# Nanobody design against a MarR family regulator

The target is a MarR family transcriptional regulator from Actinomycetes.

Target sequence: MAGTEDTRTRRRVTGELKRRFRDVNNQIALLSHHVSARVELRDIDLDCLDFLAQHGPASPSALARRVGVHPATMTGVVDRLEKGGWIQRERDADDRRAVVLSVRREAIGEVFRHYDGMNSQLDAVCDAYSPAELALISGFLERTADAGRRAVAEFSEGD

Starting nanobody, numbered sequentially along the chain: QVQLQESGGGLVQAGGSLRLSCAASGRTDRIYIIGWFRQAPGKEREFVAAIMWNYDYAKYVDSVKGRFTISRDNSKNTVYLEMNSLKPEDTAVYYCGADTYYGGFSYRARSYDYWGQGTQVTVSS

Structure prediction before any mutation:
């Protein structure tokens, strides 16, 4: 029966996809950890630095909320990033009494360096696929990220 | 979505100057980098200069360093390309593109998701 064979095939391919997805997560985490070690930052420090590079300047409180860390932890993060020459404090353009954290101009190239290799590898992988295939893969990744957000929300009951 | 509109092209004599503008609208919160590319007849679109949307960090192709300056005015959602000491070799259609992917500084046109229609720059001898 086509239904029984299709069910087994679907189960096997689904299992393979889940395993491959976990392997990708493990490799990305390993890369980030190696970068953190080489630049003498903790993993959370690198996460905060990446957020500032991606989204632009942010207050310490906004950064803490977006990364998901306690304000007391953020003090240590800011201190290490500032001492390391990665970030600086600036006055907020809209409220000159407020302070925002920004990536230092001298450090931006180094921030990009840990992504350049991976970005080049991803470009090469994507070159093997048609636009329609890339759209399909992109849709899968989007839905998977949504599932991850829902799973995380279950730990934060009352959100 | 992101929409981009170039302006400021024209005809200028060698040694002259032009200022191109790239006005962005729509989901400008998604923009990571604005880049200028140019395409001469029979050639591929080539990188000229790019600037991060949220930081004063810019890169240039070697042939325009010292002559071209890219800048941004985020209050107007606009990126400028100030072109000085223009040469006949600078003649091309100039395009601005938006890269909405955070992953490094891209020099390749394929990394840019959104494009304007282009503006012609012609430098006569």
């Amino acid at each position: 029966m086509a239904g029984t064979e299709d069910t087994r095939t679907r189960r096997r391919v689904t299992g393979e996809l889940k395993r491959r997805f976990r392997d990708v997560n493990n490799q990305i985490a390993l890369l980030s950890h190696h970068v953190s070690a080489r630049v003498e930052l903790r993993d959370i420090d690198l996460d905060c630095l990446d957020f500032l590079a991606q989204h632009g300047p942010a207050s310490p409180s906004a950064l803490a909320r977006r990364v998901g860390v306690h304000p007391a932890t953020m003090t240590g993060v800011v201190d290490r990033l500032e001492k390391g020459g990665w970030i600086q404090r600036e006055r907020d353009a809209d409220d000159r009494r407020a302070v925002v954290l920004s990536v230092r101009r001298e450090a931006i190239g180094e921030v990009f360096r840990h992504y350049d290799g991976m970005n080049s590898q991803l470009d090469a992988v994507c070159d093997a696929y048609s636009p329609a295939e890339l759209a399909l893969i992109s849709g899968f990744l989007e839905r998977t990220a949504d599932a991850g957000r829902r799973a995380v929300a279950e730990f934060s009951e009352g959100d | 979505q992101v929409q981009l509109q170039e302006s400021g092209g024209g005809l200028v004599q060698a040694g002259g100057s032009l200022r191109l503008s790239c006005a962005a609208s729509g989901r400008t919160d998604r923009i990571y980098i604005i880049g200028w590319f140019r395409q001469a007849p029979g050639k591929e679109r080539e990188f000229v200069a790019a600037i991060m949307w949220n930081y004063d960090y810019a890169k240039y192709v070697d042939s325009v360093k010292g002559r071209f300056t890219i800048s941004r005015d985020n209050s107007k959602n606009t990126v400028y390309l100030e072109m000085n000491s223009l040469k006949p070799e600078d003649t091309a259609v100039y395009y601005c593109g938006a890269d909405t992917y955070y992953g490094g500084f891209s020099y390749r046109a394929r990394s840019y998701d959104y494009w304007g229609q282009g503006t012609q720059v012609t430098v006569s001898s």

All structures and binding outcomes here are computed predictions, not measurements.

## CDR2 and the target surface from R105 to F112

With Y to F at position 57 and G to N at position 103 installed, the nanobody is predicted to be a far inferior binder. The original Y57 rests against target I108, G109 and F112, while G103, in CDR3, grazes target Y115, D116 and N119. The mutant cannot be placed reliably on the target, and neither the lost hydroxyl nor the added amide can be blamed alone.

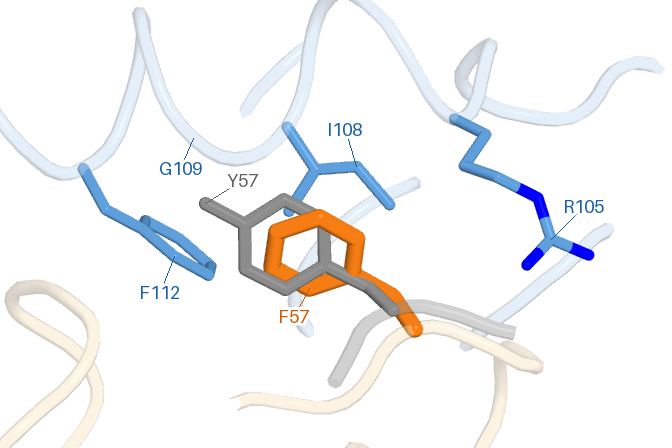
Y to F at position 57, with the old side chain in gray, the new one in orange, and target R105, I108, G109 and F112 in blue. In every panel, a dashed line is a polar contact in that particular model; the discussion ignores those that don't recur across predictions.

The mutant with Y to R at position 57 is modelled to bind far worse than the starting design. Again, no dependable binding arrangement emerges. A flexible, charged side chain is probably a poor replacement for a ring against hydrophobic target I108 and F112.

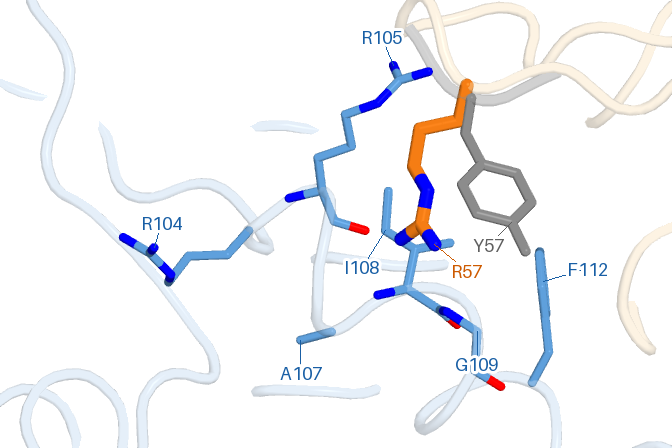
Y to R at position 57, overlaid on the earlier pose near target R105, I108, G109 and F112.

Between the starting design and the mutant with N to E at position 54, the better predicted binder is the starting design. N54 lies against target G56, whereas E54 hydrogen-bonds through its backbone to target R105 in a shifted pose. CDR2 gains contacts, but binder Y102 leaves target A53 and Q54, and binder F105 leaves target F112. These CDR3 losses may outweigh the gains.

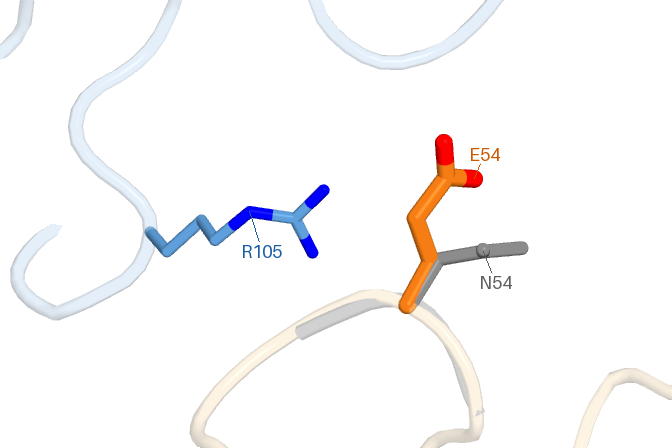
N to E at position 54 beside target R105, with the old binder overlaid on the new pose.

## The loops around target Q54

As a variant of the starting design, Y to R at position 102 with R to N at position 108 is a weaker predicted binder. Y102 packs against target A53, Q54 and Y115; R102 instead contacts target Q54 and H55, hydrogen-bonding to the former. N108 only brushes target D123, against which R108 packs. Either substitution could be responsible.

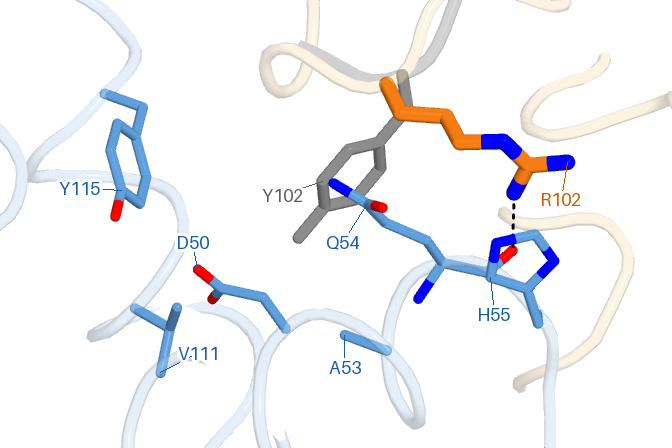
Y to R at position 102, with target A53, Q54, H55 and Y115.

Predicted binding after Y to H at position 32: improved. In CDR1, Y32 hardly meets target Q54, but H32 settles against it, suggesting that the smaller polar ring fits better beside this amide. Binder D56 also gains contact with target E106. This mutant becomes the best design so far, and H32 is carried forward.

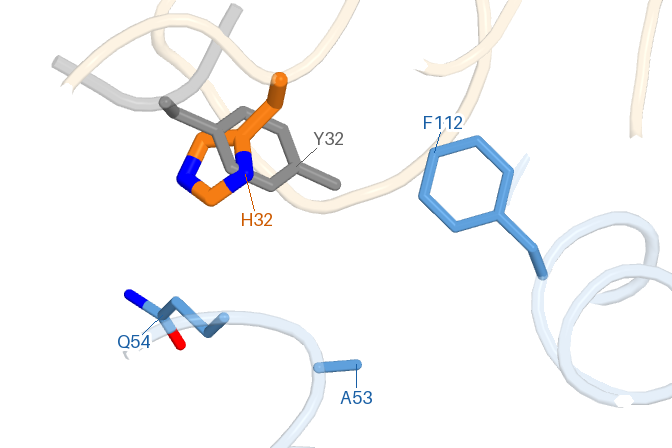
Y to H at position 32, with target A53, Q54 and F112.

## CDR3 and the helical target surface from F112 to D127

If the best design so far is given S to T at position 106, it is expected to bind worse. S106 hydrogen-bonds to target D123, while T106 scarcely reaches it, perhaps because the added methyl misaligns the hydroxyl. Binder R108 gains a salt bridge to that aspartate.

Farther away, binder Y55 gains contact with target F112, and three CDR1 and CDR2 contacts disappear: binder H32, I33 and M52 with target Q54, F112 and I108, respectively.

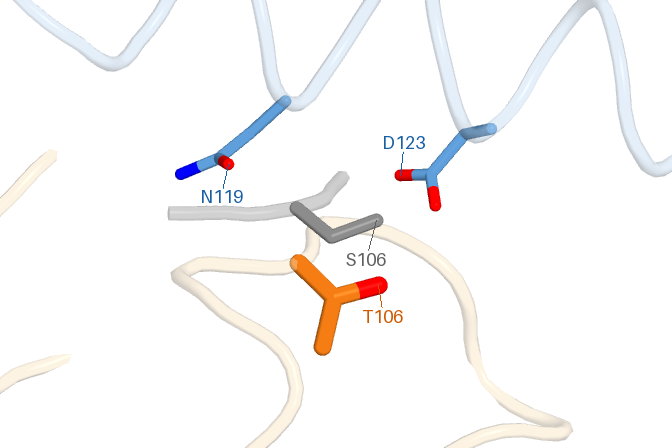
S to T at position 106, with target N119 and D123.

With F to I at position 105 installed, the binder is predicted to be inferior to the best design so far. F105 packs against target F112 and makes backbone hydrogen bonds to target D116 and N119; I105 keeps only the bond to D116. Binder Y55 and Y57 gain contacts, but the same three CDR1 and CDR2 contacts go. Losing the packing between two aromatic rings plausibly contributes.

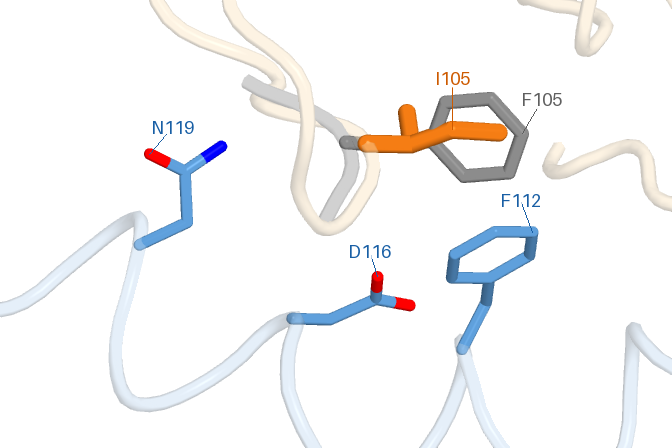
F to I at position 105, with target F112, D116 and N119.

The mutant combining D to F at position 29 with S to T at position 106 is modelled to bind far worse than the best design so far. Neither residue at position 29 touches the target consistently. T106 again loses the hydrogen bond to target D123, with the same changes elsewhere. The contacts do not explain why the pair fares worse than T106 alone.

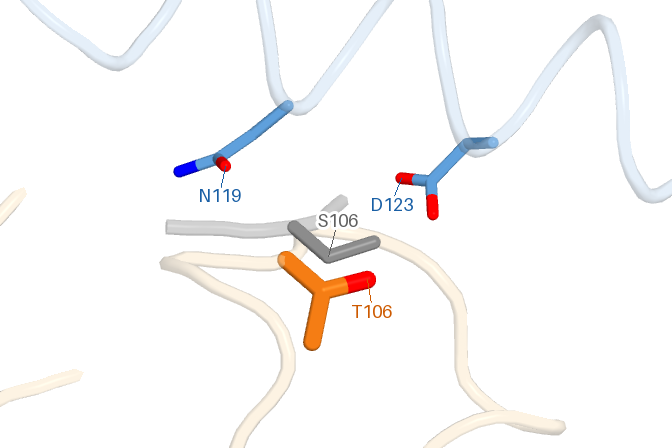
S to T at position 106 in the double mutant, with target N119 and D123.

Of the best design so far and the mutant with Y to L at position 101, the former is by far the better predicted binder. Y101 leans on target N119, while L101 finds no lasting contact, perhaps lacking the ring's reach and flat face. The three CDR1 and CDR2 contacts are lost again, although binder Y55, K59 and Y102 make new ones.

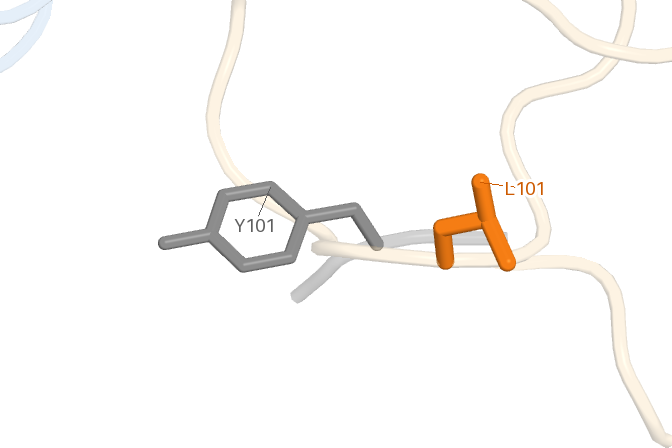
Y to L at position 101, with the old binder overlaid on the new pose.

As a variant of the best design so far, G to Y at position 104 is a weaker predicted binder. G104 hydrogen-bonds through its backbone to target N119. Y104 trades that bond for one to target D50 and packing against target F112 and N119. Despite further gains elsewhere, the same three contacts drop out, suggesting that accommodating the ring disturbs the wider fit.

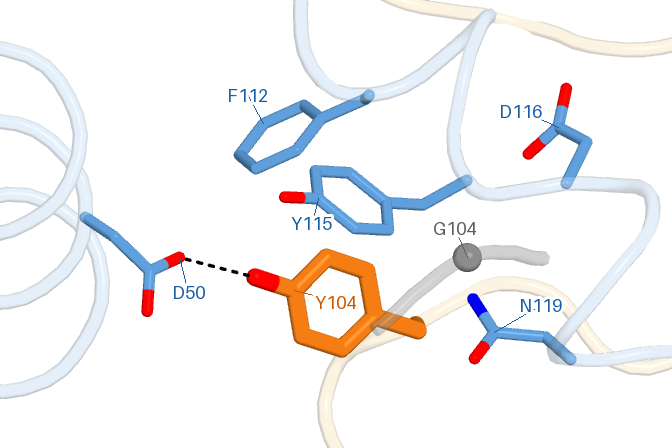
G to Y at position 104, with target D50, F112 and N119.

Computed binding after G to L at position 104: reduced relative to the best design so far. L104 touches target N119 but lacks the backbone bond, and new CDR2 contacts accompany the same three losses. Since aromatic and aliphatic replacements both remove the bond, it may depend on glycine's small size or backbone freedom.

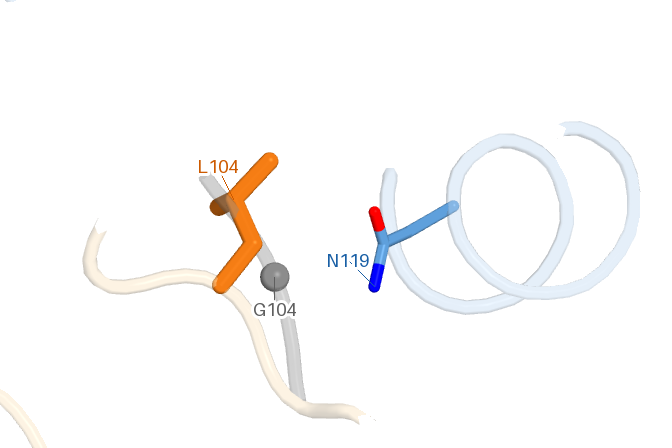
G to L at position 104 beside target N119, with the old binder overlaid on the new pose.

Given R to S at position 108, the best design so far is expected to bind worse. R108 lies along target D123 and forms a salt bridge with target D127. Short, neutral S108 only skims D123, so both reach and charge may matter. The three CDR1 and CDR2 contacts also disappear.

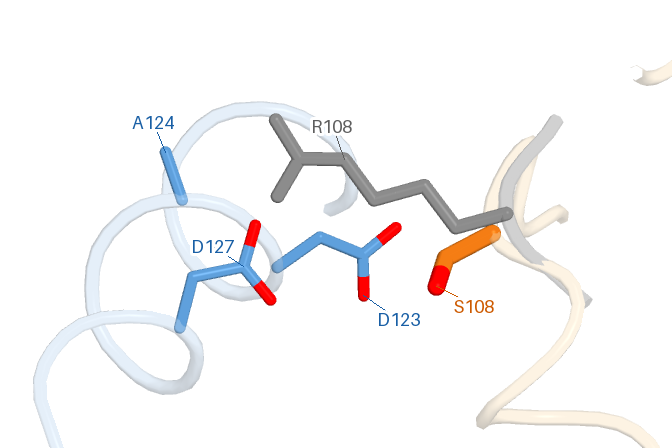
R to S at position 108, with target D123, A124 and D127.

## Across the three CDR loops

With Y to G at position 55 and F to I at position 105 installed, the nanobody is predicted to be a superior binder. Y55 packs against target A53, V103, R105 and I108; G55 exchanges all this for a backbone hydrogen bond to R105. Binder N74 also gains a hydrogen bond to that arginine, and binder D56 loses its close, like-charge contact with target E106.

I105 again retains only its backbone bond to target D116, but now the three CDR1 and CDR2 contacts survive. Because I105 alone is unfavorable, the benefit probably depends on G55, which may let CDR2 settle more comfortably. Both substitutions join H32 in the best design so far.

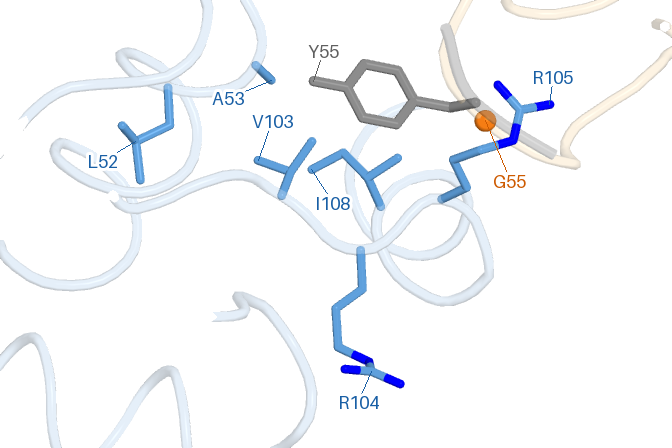
Y to G at position 55, with target A53, V103, R105 and I108.

The mutant with N to A at position 54 and G to A at position 104 is modelled to bind far worse than this new best. Beforehand, N54 lightly touches target R105 and I108, and G104 bonds to target N119; afterward, the binder has no reliable placement. This fits a need for glycine at 104, though the two substitutions cannot be separated.

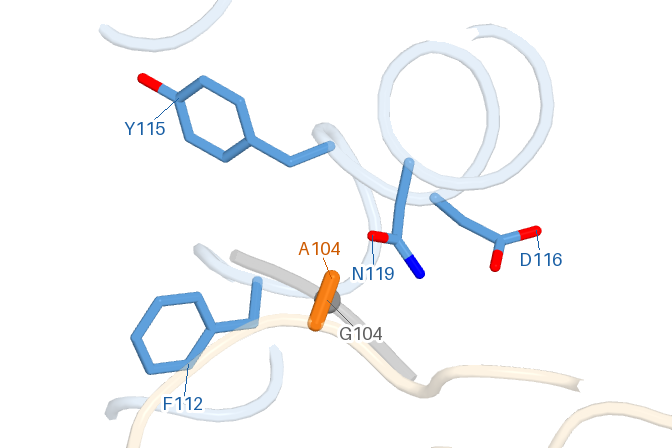
G to A at position 104, with target F112, Y115, D116 and N119.

Between the best design so far and the mutant with D to F at position 29, the better predicted binder is the mutant, so F29 is kept. Neither side chain holds a contact with the target, leaving the gain unexplained. Removing a negative charge might suit the acidic target surface, but the earlier poor pairing with T106 suggests that any benefit depends on the surrounding sequence.

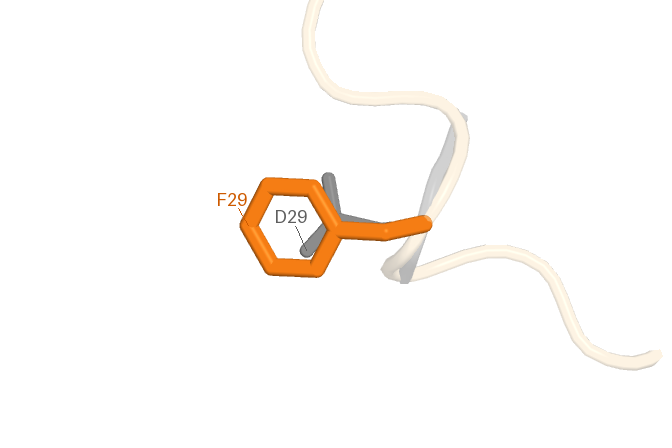
D to F at position 29 of the binder.

As a variant of the best design so far, R to L at position 108 is a weaker predicted binder. L108 preserves the packing against target D123 but cannot form the salt bridge to target D127. Together with the serine mutant, this points to the positive charge as important.

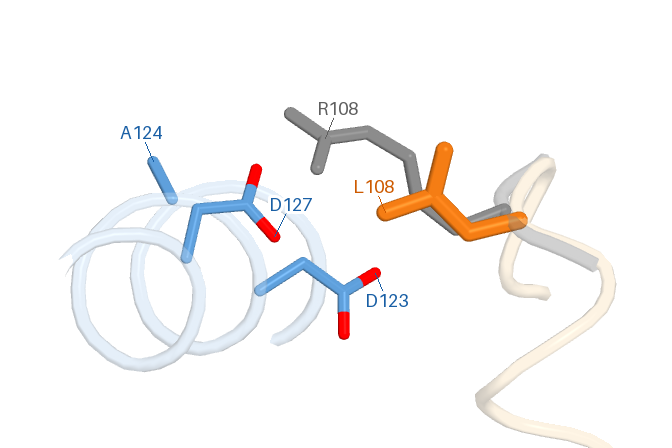
R to L at position 108, with target D123, A124 and D127.

## The whole interface

The best design overall carries D to F at position 29, Y to H at position 32, Y to G at position 55 and F to I at position 105. It is predicted to bind far better than the start, with a confidently modelled interface.

Final sequence: QVQLQESGGGLVQAGGSLRLSCAASGRTFRIHIIGWFRQAPGKEREFVAAIMWNGDYAKYVDSVKGRFTISRDNSKNTVYLEMNSLKPEDTAVYYCGADTYYGGISYRARSYDYWGQGTQVTVSS

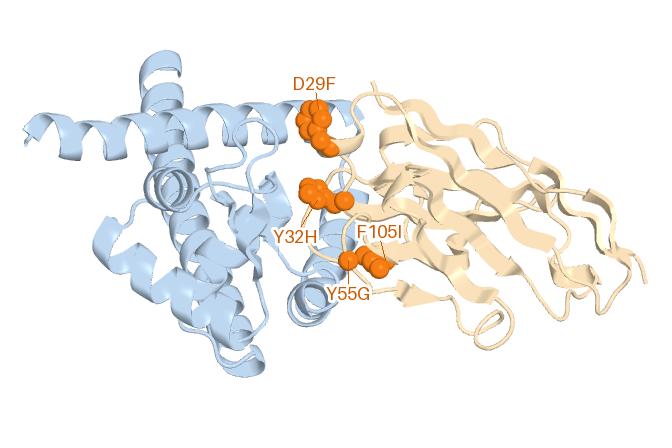
The final complex, with the target in pale blue, the binder in pale orange and the side chains that differ from the start as orange spheres.

The predictions favor hydrophobic cover for target I108 and F112, supplied by binder I33, M52, Y57 and Y102. The two tyrosines also hydrogen-bond to target D116 and D50, respectively. Nearby, the preference is for histidine at binder position 32, against target Q54, and for glycine at 55, at least alongside I105. F29 helps in this setting without a steady contact.

Along the target's acidic helical surface, the predictions favor positive charges and well-placed hydrogen bonds. Binder K59 pairs with target D116, binder R108 and R110 pair with target D127, and binder S106 and S111 bond to target D123. Target N119 is met by the ring of binder Y101 and the backbone of binder G104.

In the binder, the predictions argue against arginine at 57, glutamate at 54, leucine at 101, bulk at 104, threonine at 106 and loss of the charge at 108. They favor designs that keep all three loops seated together over those that gain a local contact at another loop's expense.